Shaping a nanobody against a TetR family C-terminal domain

The target was the C-terminal domain-containing protein of a Microbacterium TetR family transcriptional regulator, possibly just one domain of it: MRCSCEAVPAAHPAHDYFATRFANALEYFTELFRLAQVDGDLPADRDPVHEATWLIAMWDGLQYQWLYDRERLDIATHLRAHLDDVLPPR

The starting binder was this 119-residue nanobody: QVQLVESGGGLVQAGGSLRLSCAASGYIDEFFAVGWYRQAPGKERELVAGIIVITDRTYYADSVKGRFTISRDNAKNTVYLQMNSLKPEDTAVYYCAALDLSAFYTMYWGQGTQVTVSS

Co-folded model of the target and the binder:
């Protein structure tokens, strides 16, 4: 598995592959957070783009840590906890 | 490689109902999010309903809230969109979409199914 941080330099062979997928994920999460805001789950004073950016940053950071501790780190548990904080259960 | 196949579109009178299905060749509970987009002629594609899989939370665009319900059946690897009280404005090609974070943000799209609502 290739780490997305490895491809950050624009000249890196896999740069466009990761950049495109990152942009698509950012757009999709932003749209989801916009829907959540219309629904009232995301407070009106929160920025859907900012929240989508933080979610992706959290995923990337957790994935990076997971590469060094695959048996102990549970990415889904941390993502669920974060999403429950940002979008509290009703 | 995951494939998504939509079905259930067609012609329906205003006020009527349709149920769209999206069959996945993989396990839908392994996706981060699944949802339905639509694109009407001359308009940009829009997300109308979505599920965040790990929280099982659902979200809807204002234009469909209260009329459309997204759901899933993990045993059948299928996502549904129940569309009630249909309006001519709902006429569009409907696309199923799924996002897999563990596959480096891979976004899968179906080929679409036409929904036409006549007045």

The site was largely helical. It offered the aromatic Phe18, Tyr28, Phe29 and Trp59, a run of leucines, and charges at Arg21, Asp39, Asp41 and Asp60. Numbering runs sequentially along each chain, without an antibody scheme. Every structure and effect on binding was predicted by assessing modelled interfaces, and none was measured. Each mutant was built on, and compared with, the best design so far, the incumbent.

The first mutant, p.Phe104Tyr in CDR3, was computed to be neutral and was set aside. The ring still lay against the target's Phe18, while exchanging Met1 and Arg2 for Cys3. The added hydroxyl found no hydrogen-bond partner on the target.

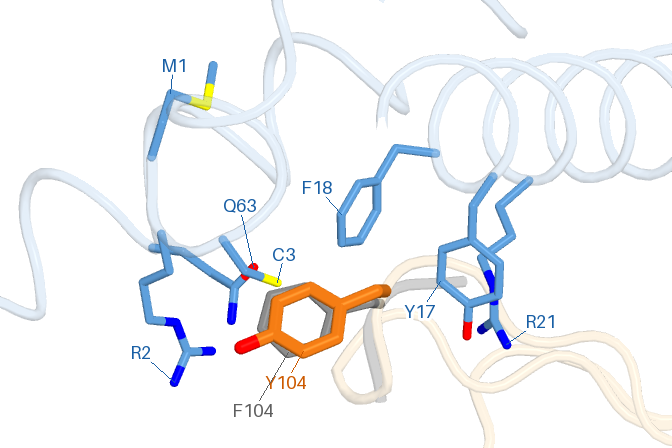
The p.Phe104Tyr substitution near target Met1, Arg2, Cys3 and Phe18, with the old side chain gray, the new one orange and target residues blue. Each close-up shows one of several predicted models, with close polar atoms joined by dashes; some don't hold up in repeat predictions, and the text doesn't count them.

In CDR2, p.Arg57Gln was computed to be favorable and became the incumbent. Arginine had formed a salt bridge with the target's Asp41 and hydrogen bonds to the backbone of Leu87 and Pro88, but sat near the positive Arg90. Glutamine merely grazed Pro89 and Arg90, while the binder's Tyr60 gained a backbone hydrogen bond to target Asp39. In this setting, relief of repulsion may have outweighed the lost bonds.

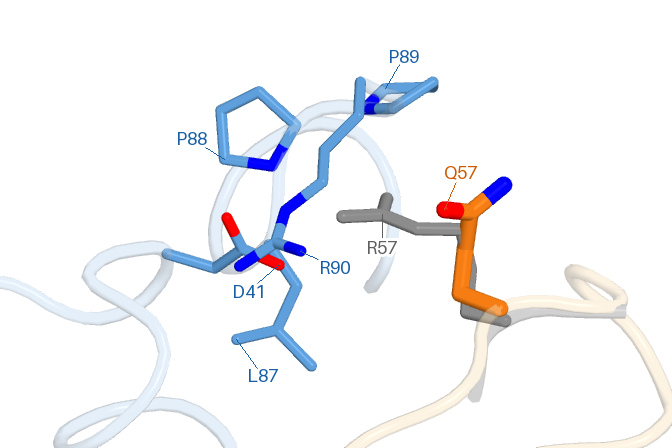
The p.Arg57Gln substitution with target Asp41 and Leu87 through Arg90.

For p.Val34Leu in CDR1, the computed effect was negligible, and valine stayed. A faint contact with the target's Tyr28 became a backbone hydrogen bond, which requires no particular side chain.

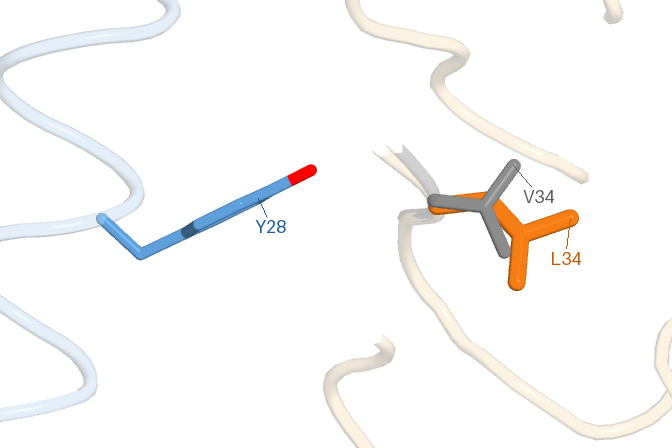
The p.Val34Leu substitution beside target Tyr28.

Next came p.Leu101Trp in CDR3, which was computed to be unfavorable and was dropped. Leucine had rested against the target's Phe29 and Trp59, whereas tryptophan lay against Ala76 and Leu79. The larger ring probably could not fit where leucine had been.

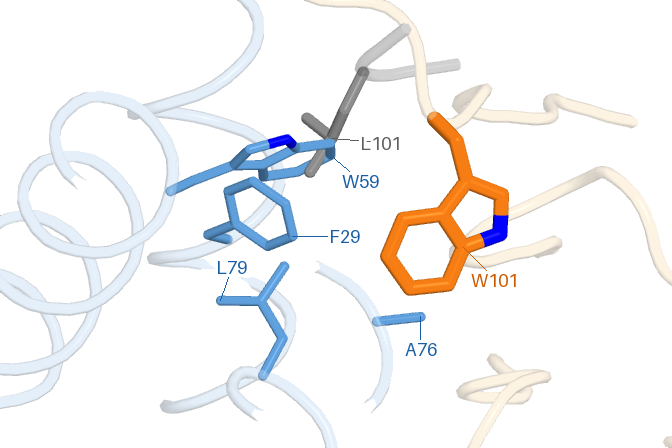
The p.Leu101Trp substitution among target Phe29, Trp59, Ala76 and Leu79.

The CDR2 substitution p.Ile52Asn was computed to be strongly unfavorable and was discarded. Isoleucine had only brushed the target's Leu32, Leu83 and Leu87, yet with asparagine the complex could not be modelled reliably. A polar amide may suit those leucines poorly, though without a trustworthy structure that remained a guess.

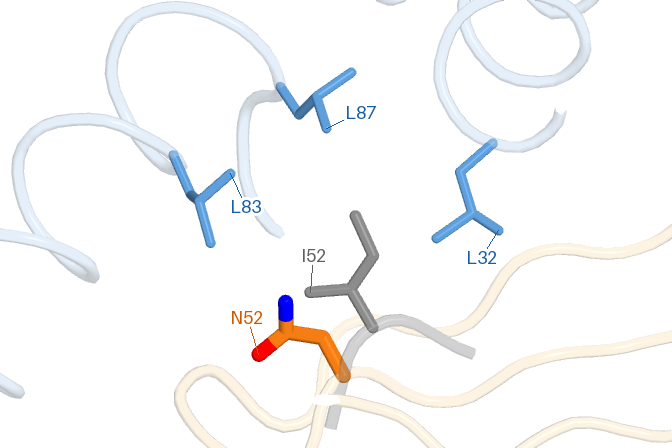
The p.Ile52Asn substitution with target Leu32, Leu83 and Leu87.

One mutant combined p.Gln57Val with p.Ala97Val. The pair was computed to be unfavorable, and neither was kept. Position 57 lost its light contact with the target's Pro89 and Arg90, position 97 still only skimmed Tyr28, and the bond from binder Tyr60 to target Asp39 disappeared. The cost could not be assigned to either valine.

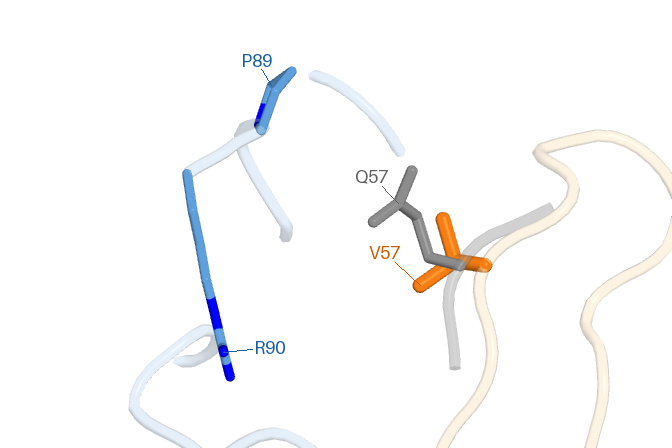
The p.Gln57Val substitution near target Pro89 and Arg90.

Together, p.Ile54Ala in CDR2 and p.Ser102Met in CDR3 were computed to be favorable, and both entered the incumbent. Isoleucine had contacted the target's Ala76 and Arg80, with a backbone hydrogen bond to the latter, while alanine settled against Leu79. Serine had reached only Trp59, but the longer, nonpolar methionine also reached Trp66 and Ile75. CDR1 shifted too: the binder's Phe31 met target Trp59, Ile75 and Ala76 as its Phe32 left Phe29, Leu55 and Leu83. Better coverage of the hydrophobic patch around Trp59 was a plausible cause, though neither substitution was isolated.

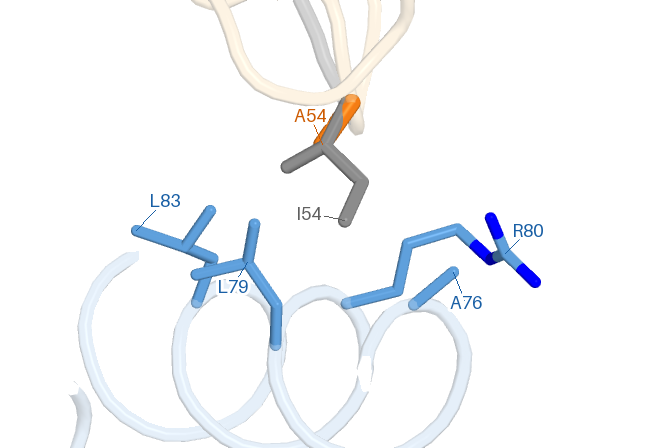
The p.Ile54Ala substitution with target Ala76, Leu79, Arg80 and Leu83.

With p.Leu99Phe in CDR3, the computed effect was strongly unfavorable, so leucine remained. Both side chains contacted the target's Ala25, Tyr28 and Phe29, but the binder's Phe31 now lost Trp59, Ile75 and Ala76. The ring added no partners and may have crowded the interface.

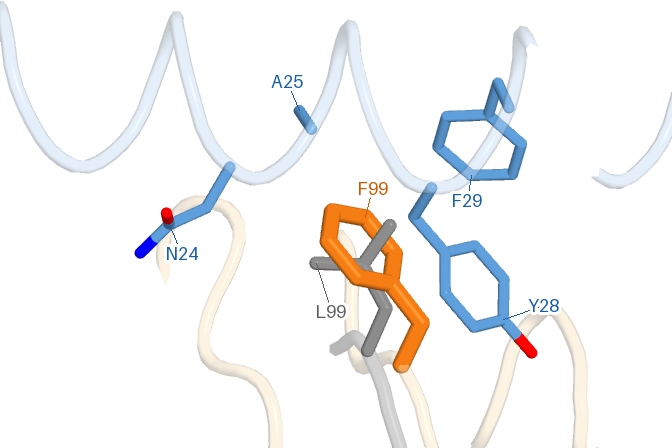
The p.Leu99Phe substitution against target Ala25, Tyr28 and Phe29.

At the same position, p.Leu99Trp was computed to be highly unfavorable and was also rejected. It met the same target residues, and the binder's Phe32 again took over from Phe31. The two results suggested a space sized for leucine, too tight for an aromatic ring.

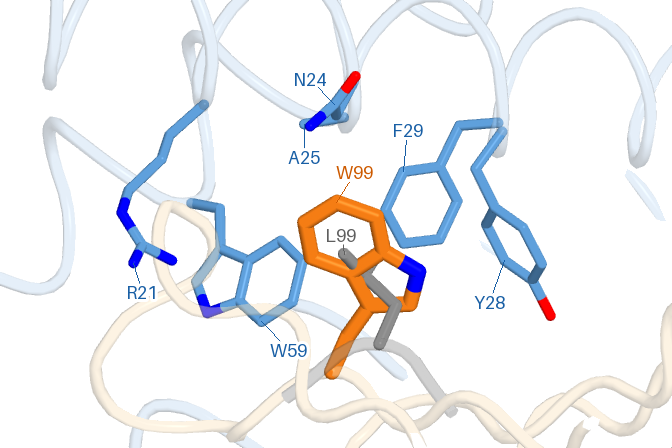
The p.Leu99Trp substitution near target Ala25, Tyr28, Phe29 and Trp59.

The p.Gly35Leu mutant, in CDR1, was computed to make little difference and was not retained. A slight contact with the target's Tyr28 became a slight one with Leu32. The binder's Phe31 lost its hold here too, while Phe32 gained contacts, so that exchange alone could not explain the penalties at position 99.

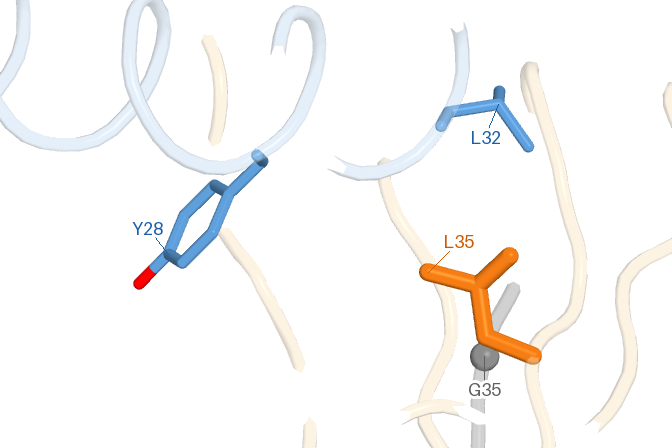
The p.Gly35Leu substitution with target Tyr28 and Leu32.

Back in CDR2, p.Ala54Val was computed to be markedly unfavorable, and alanine was kept. Valine left the target's Leu79 for Ala76 and a backbone hydrogen bond to Arg80, much as isoleucine had sat, and the binder's Phe31 again withdrew. A branched side chain here seemed to hold the loop in a less suitable position.

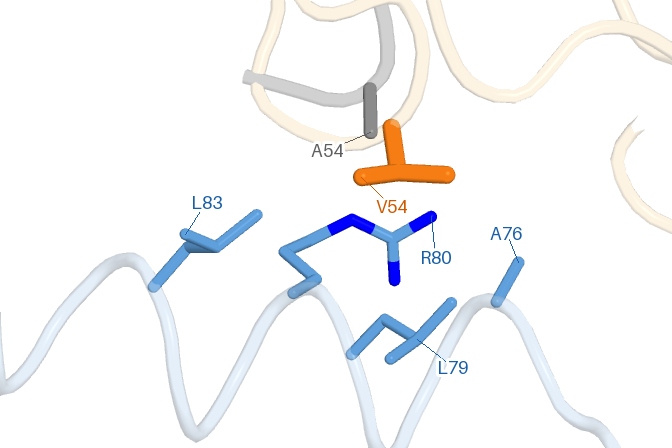
The p.Ala54Val substitution among target Ala76, Leu79, Arg80 and Leu83.

Pairing p.Gln57Ser with p.Phe104Arg gave a mutant that was computed to be strongly unfavorable and went no further. In the incumbent, glutamine had by then bonded to the backbone of target Leu87, but serine made no lasting contact. Phenylalanine had nestled against the target's Ser4, Phe18, Arg21 and Phe22, whereas arginine hardly reached Arg21, a like charge. Lost aromatic packing was a likely contributor, although the two effects could not be separated.

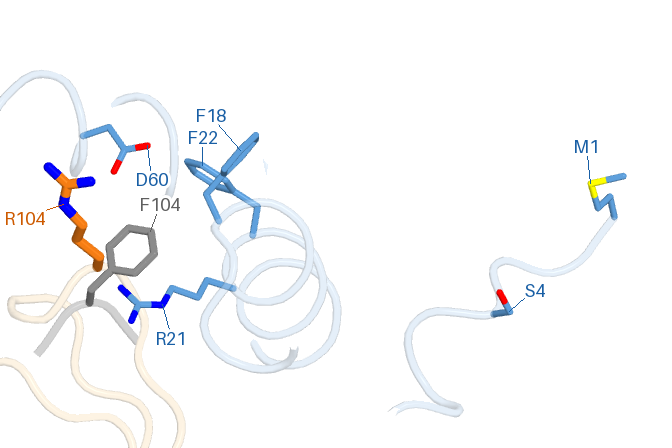
The p.Phe104Arg substitution near target Ser4, Phe18, Arg21 and Phe22.

For p.Ala103Asp in CDR3, the computed outcome was very unfavorable, and it was abandoned. Alanine's backbone hydrogen bond to the target's Arg21 gave way to a salt bridge with the same residue, and the binder's Phe31 lost its packing. The contacts did not fully explain the penalty, but stripping water from a carboxylate can cost more than a salt bridge returns.

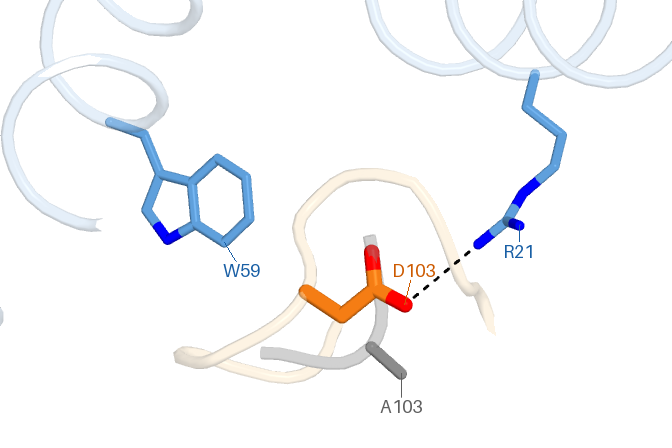
The p.Ala103Asp substitution with target Arg21 and Trp59.

In CDR1, p.Phe31Tyr was computed to be favorable and gave a new incumbent. Both rings lay against the target's Trp59, Ile75, Ala76 and Leu79, and the hydroxyl made no evident bond to the target. Farther off, binder Thr58 gained a backbone hydrogen bond to target Arg90 and binder Lys65 packed against Asp39, while Gln57 released target Leu87. These shifts left the gain largely unexplained.

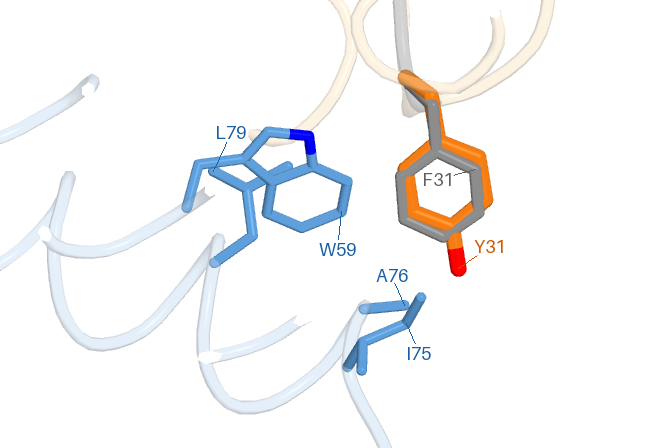
The p.Phe31Tyr substitution against target Trp59, Ile75, Ala76 and Leu79.

The reversion p.Gln57Arg was computed to be about neutral, so glutamine stayed. Arginine recovered its salt bridge to the target's Asp41, its bonds to Leu87 and Pro88, and its proximity to Arg90, while the new contacts of binder Thr58 and Lys65 vanished. Glutamine's earlier advantage apparently depended on the surrounding design.

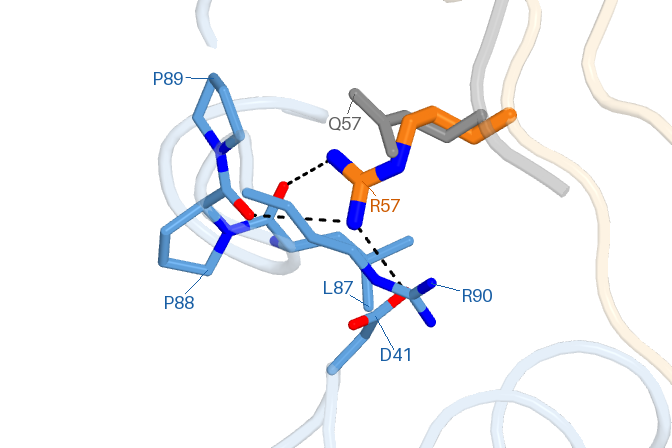
The p.Gln57Arg substitution with target Asp41 and Leu87 through Arg90.

Combining p.Gln57Arg with p.Tyr59Trp likewise brought no appreciable computed change, and the incumbent stood. Arginine again paired with the target's Asp41. The binder's new tryptophan kept tyrosine's contacts with target Leu35, Ala36, Asp41 and Leu87, reached Asp39, and hydrogen-bonded to Asp41. Losses at binder Thr58 and Tyr105 may have offset those additions.

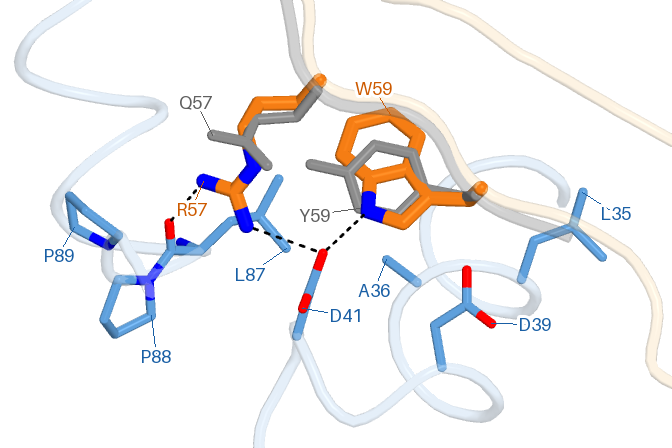
The p.Tyr59Trp and p.Gln57Arg substitutions near target Leu35, Ala36, Asp39, Asp41 and Leu87.

The mutant carrying p.Tyr59Arg and p.Ala103Ser was computed to be favorable, and both substitutions were adopted. Where tyrosine had only packed, arginine formed salt bridges with the target's Asp39 and Asp41 while lying along Leu32, Leu35 and Ala36. That suited a side chain with a nonpolar stem and a charged tip. Serine preserved alanine's backbone bond to target Arg21, and the binder's Gln57 regained target Leu87. The salt bridges were an appealing explanation, but arginine was never tested alone.

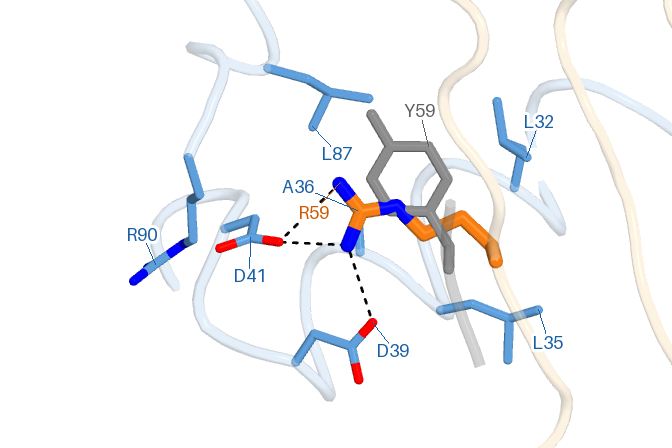
The p.Tyr59Arg substitution among target Leu32, Leu35, Ala36, Asp39 and Asp41.

That mutant was the best overall, computed to be far more favorable than the start, with a confidently modelled interface. It carried p.Phe31Tyr, p.Ile54Ala, p.Arg57Gln, p.Tyr59Arg, p.Ser102Met and p.Ala103Ser.

Its sequence was: QVQLVESGGGLVQAGGSLRLSCAASGYIDEYFAVGWYRQAPGKERELVAGIIVATDQTRYADSVKGRFTISRDNAKNTVYLQMNSLKPEDTAVYYCAALDLMSFYTMYWGQGTQVTVSS

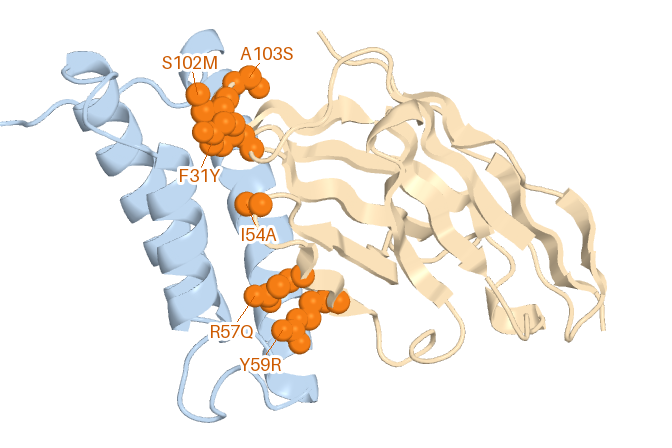
The whole final complex, with the target pale blue, the binder pale orange and side chains that differ from the start as orange spheres.

So what did this target want? The predictions favored closely fitted hydrophobic side chains at the center. The binder's Tyr31, Leu101 and Met102 gathered around target Trp59, Leu99 lay against Tyr28 and Phe29, and Ile52 met Phe29, Leu32 and Leu83. Position 54, beside target Leu79, did best when small. Position 104 accepted either phenylalanine or tyrosine against target Phe18, and the untested Tyr105 packed broadly while hydrogen-bonding to target Asp60.

At the polar edges, the favored design placed binder Arg59 by target Asp39 and Asp41, binder Lys65 by Asp39, and a small, uncharged residue at 103 by target Arg21. Glutamine served at 57, though arginine later matched it. The predictions argued against aromatic bulk at 99, tryptophan at 101, valine at 54, asparagine at 52, aspartate at 103 and, less certainly, arginine at 104. Extra bulk or a new salt bridge was favored only when it appeared to suit the packing around it.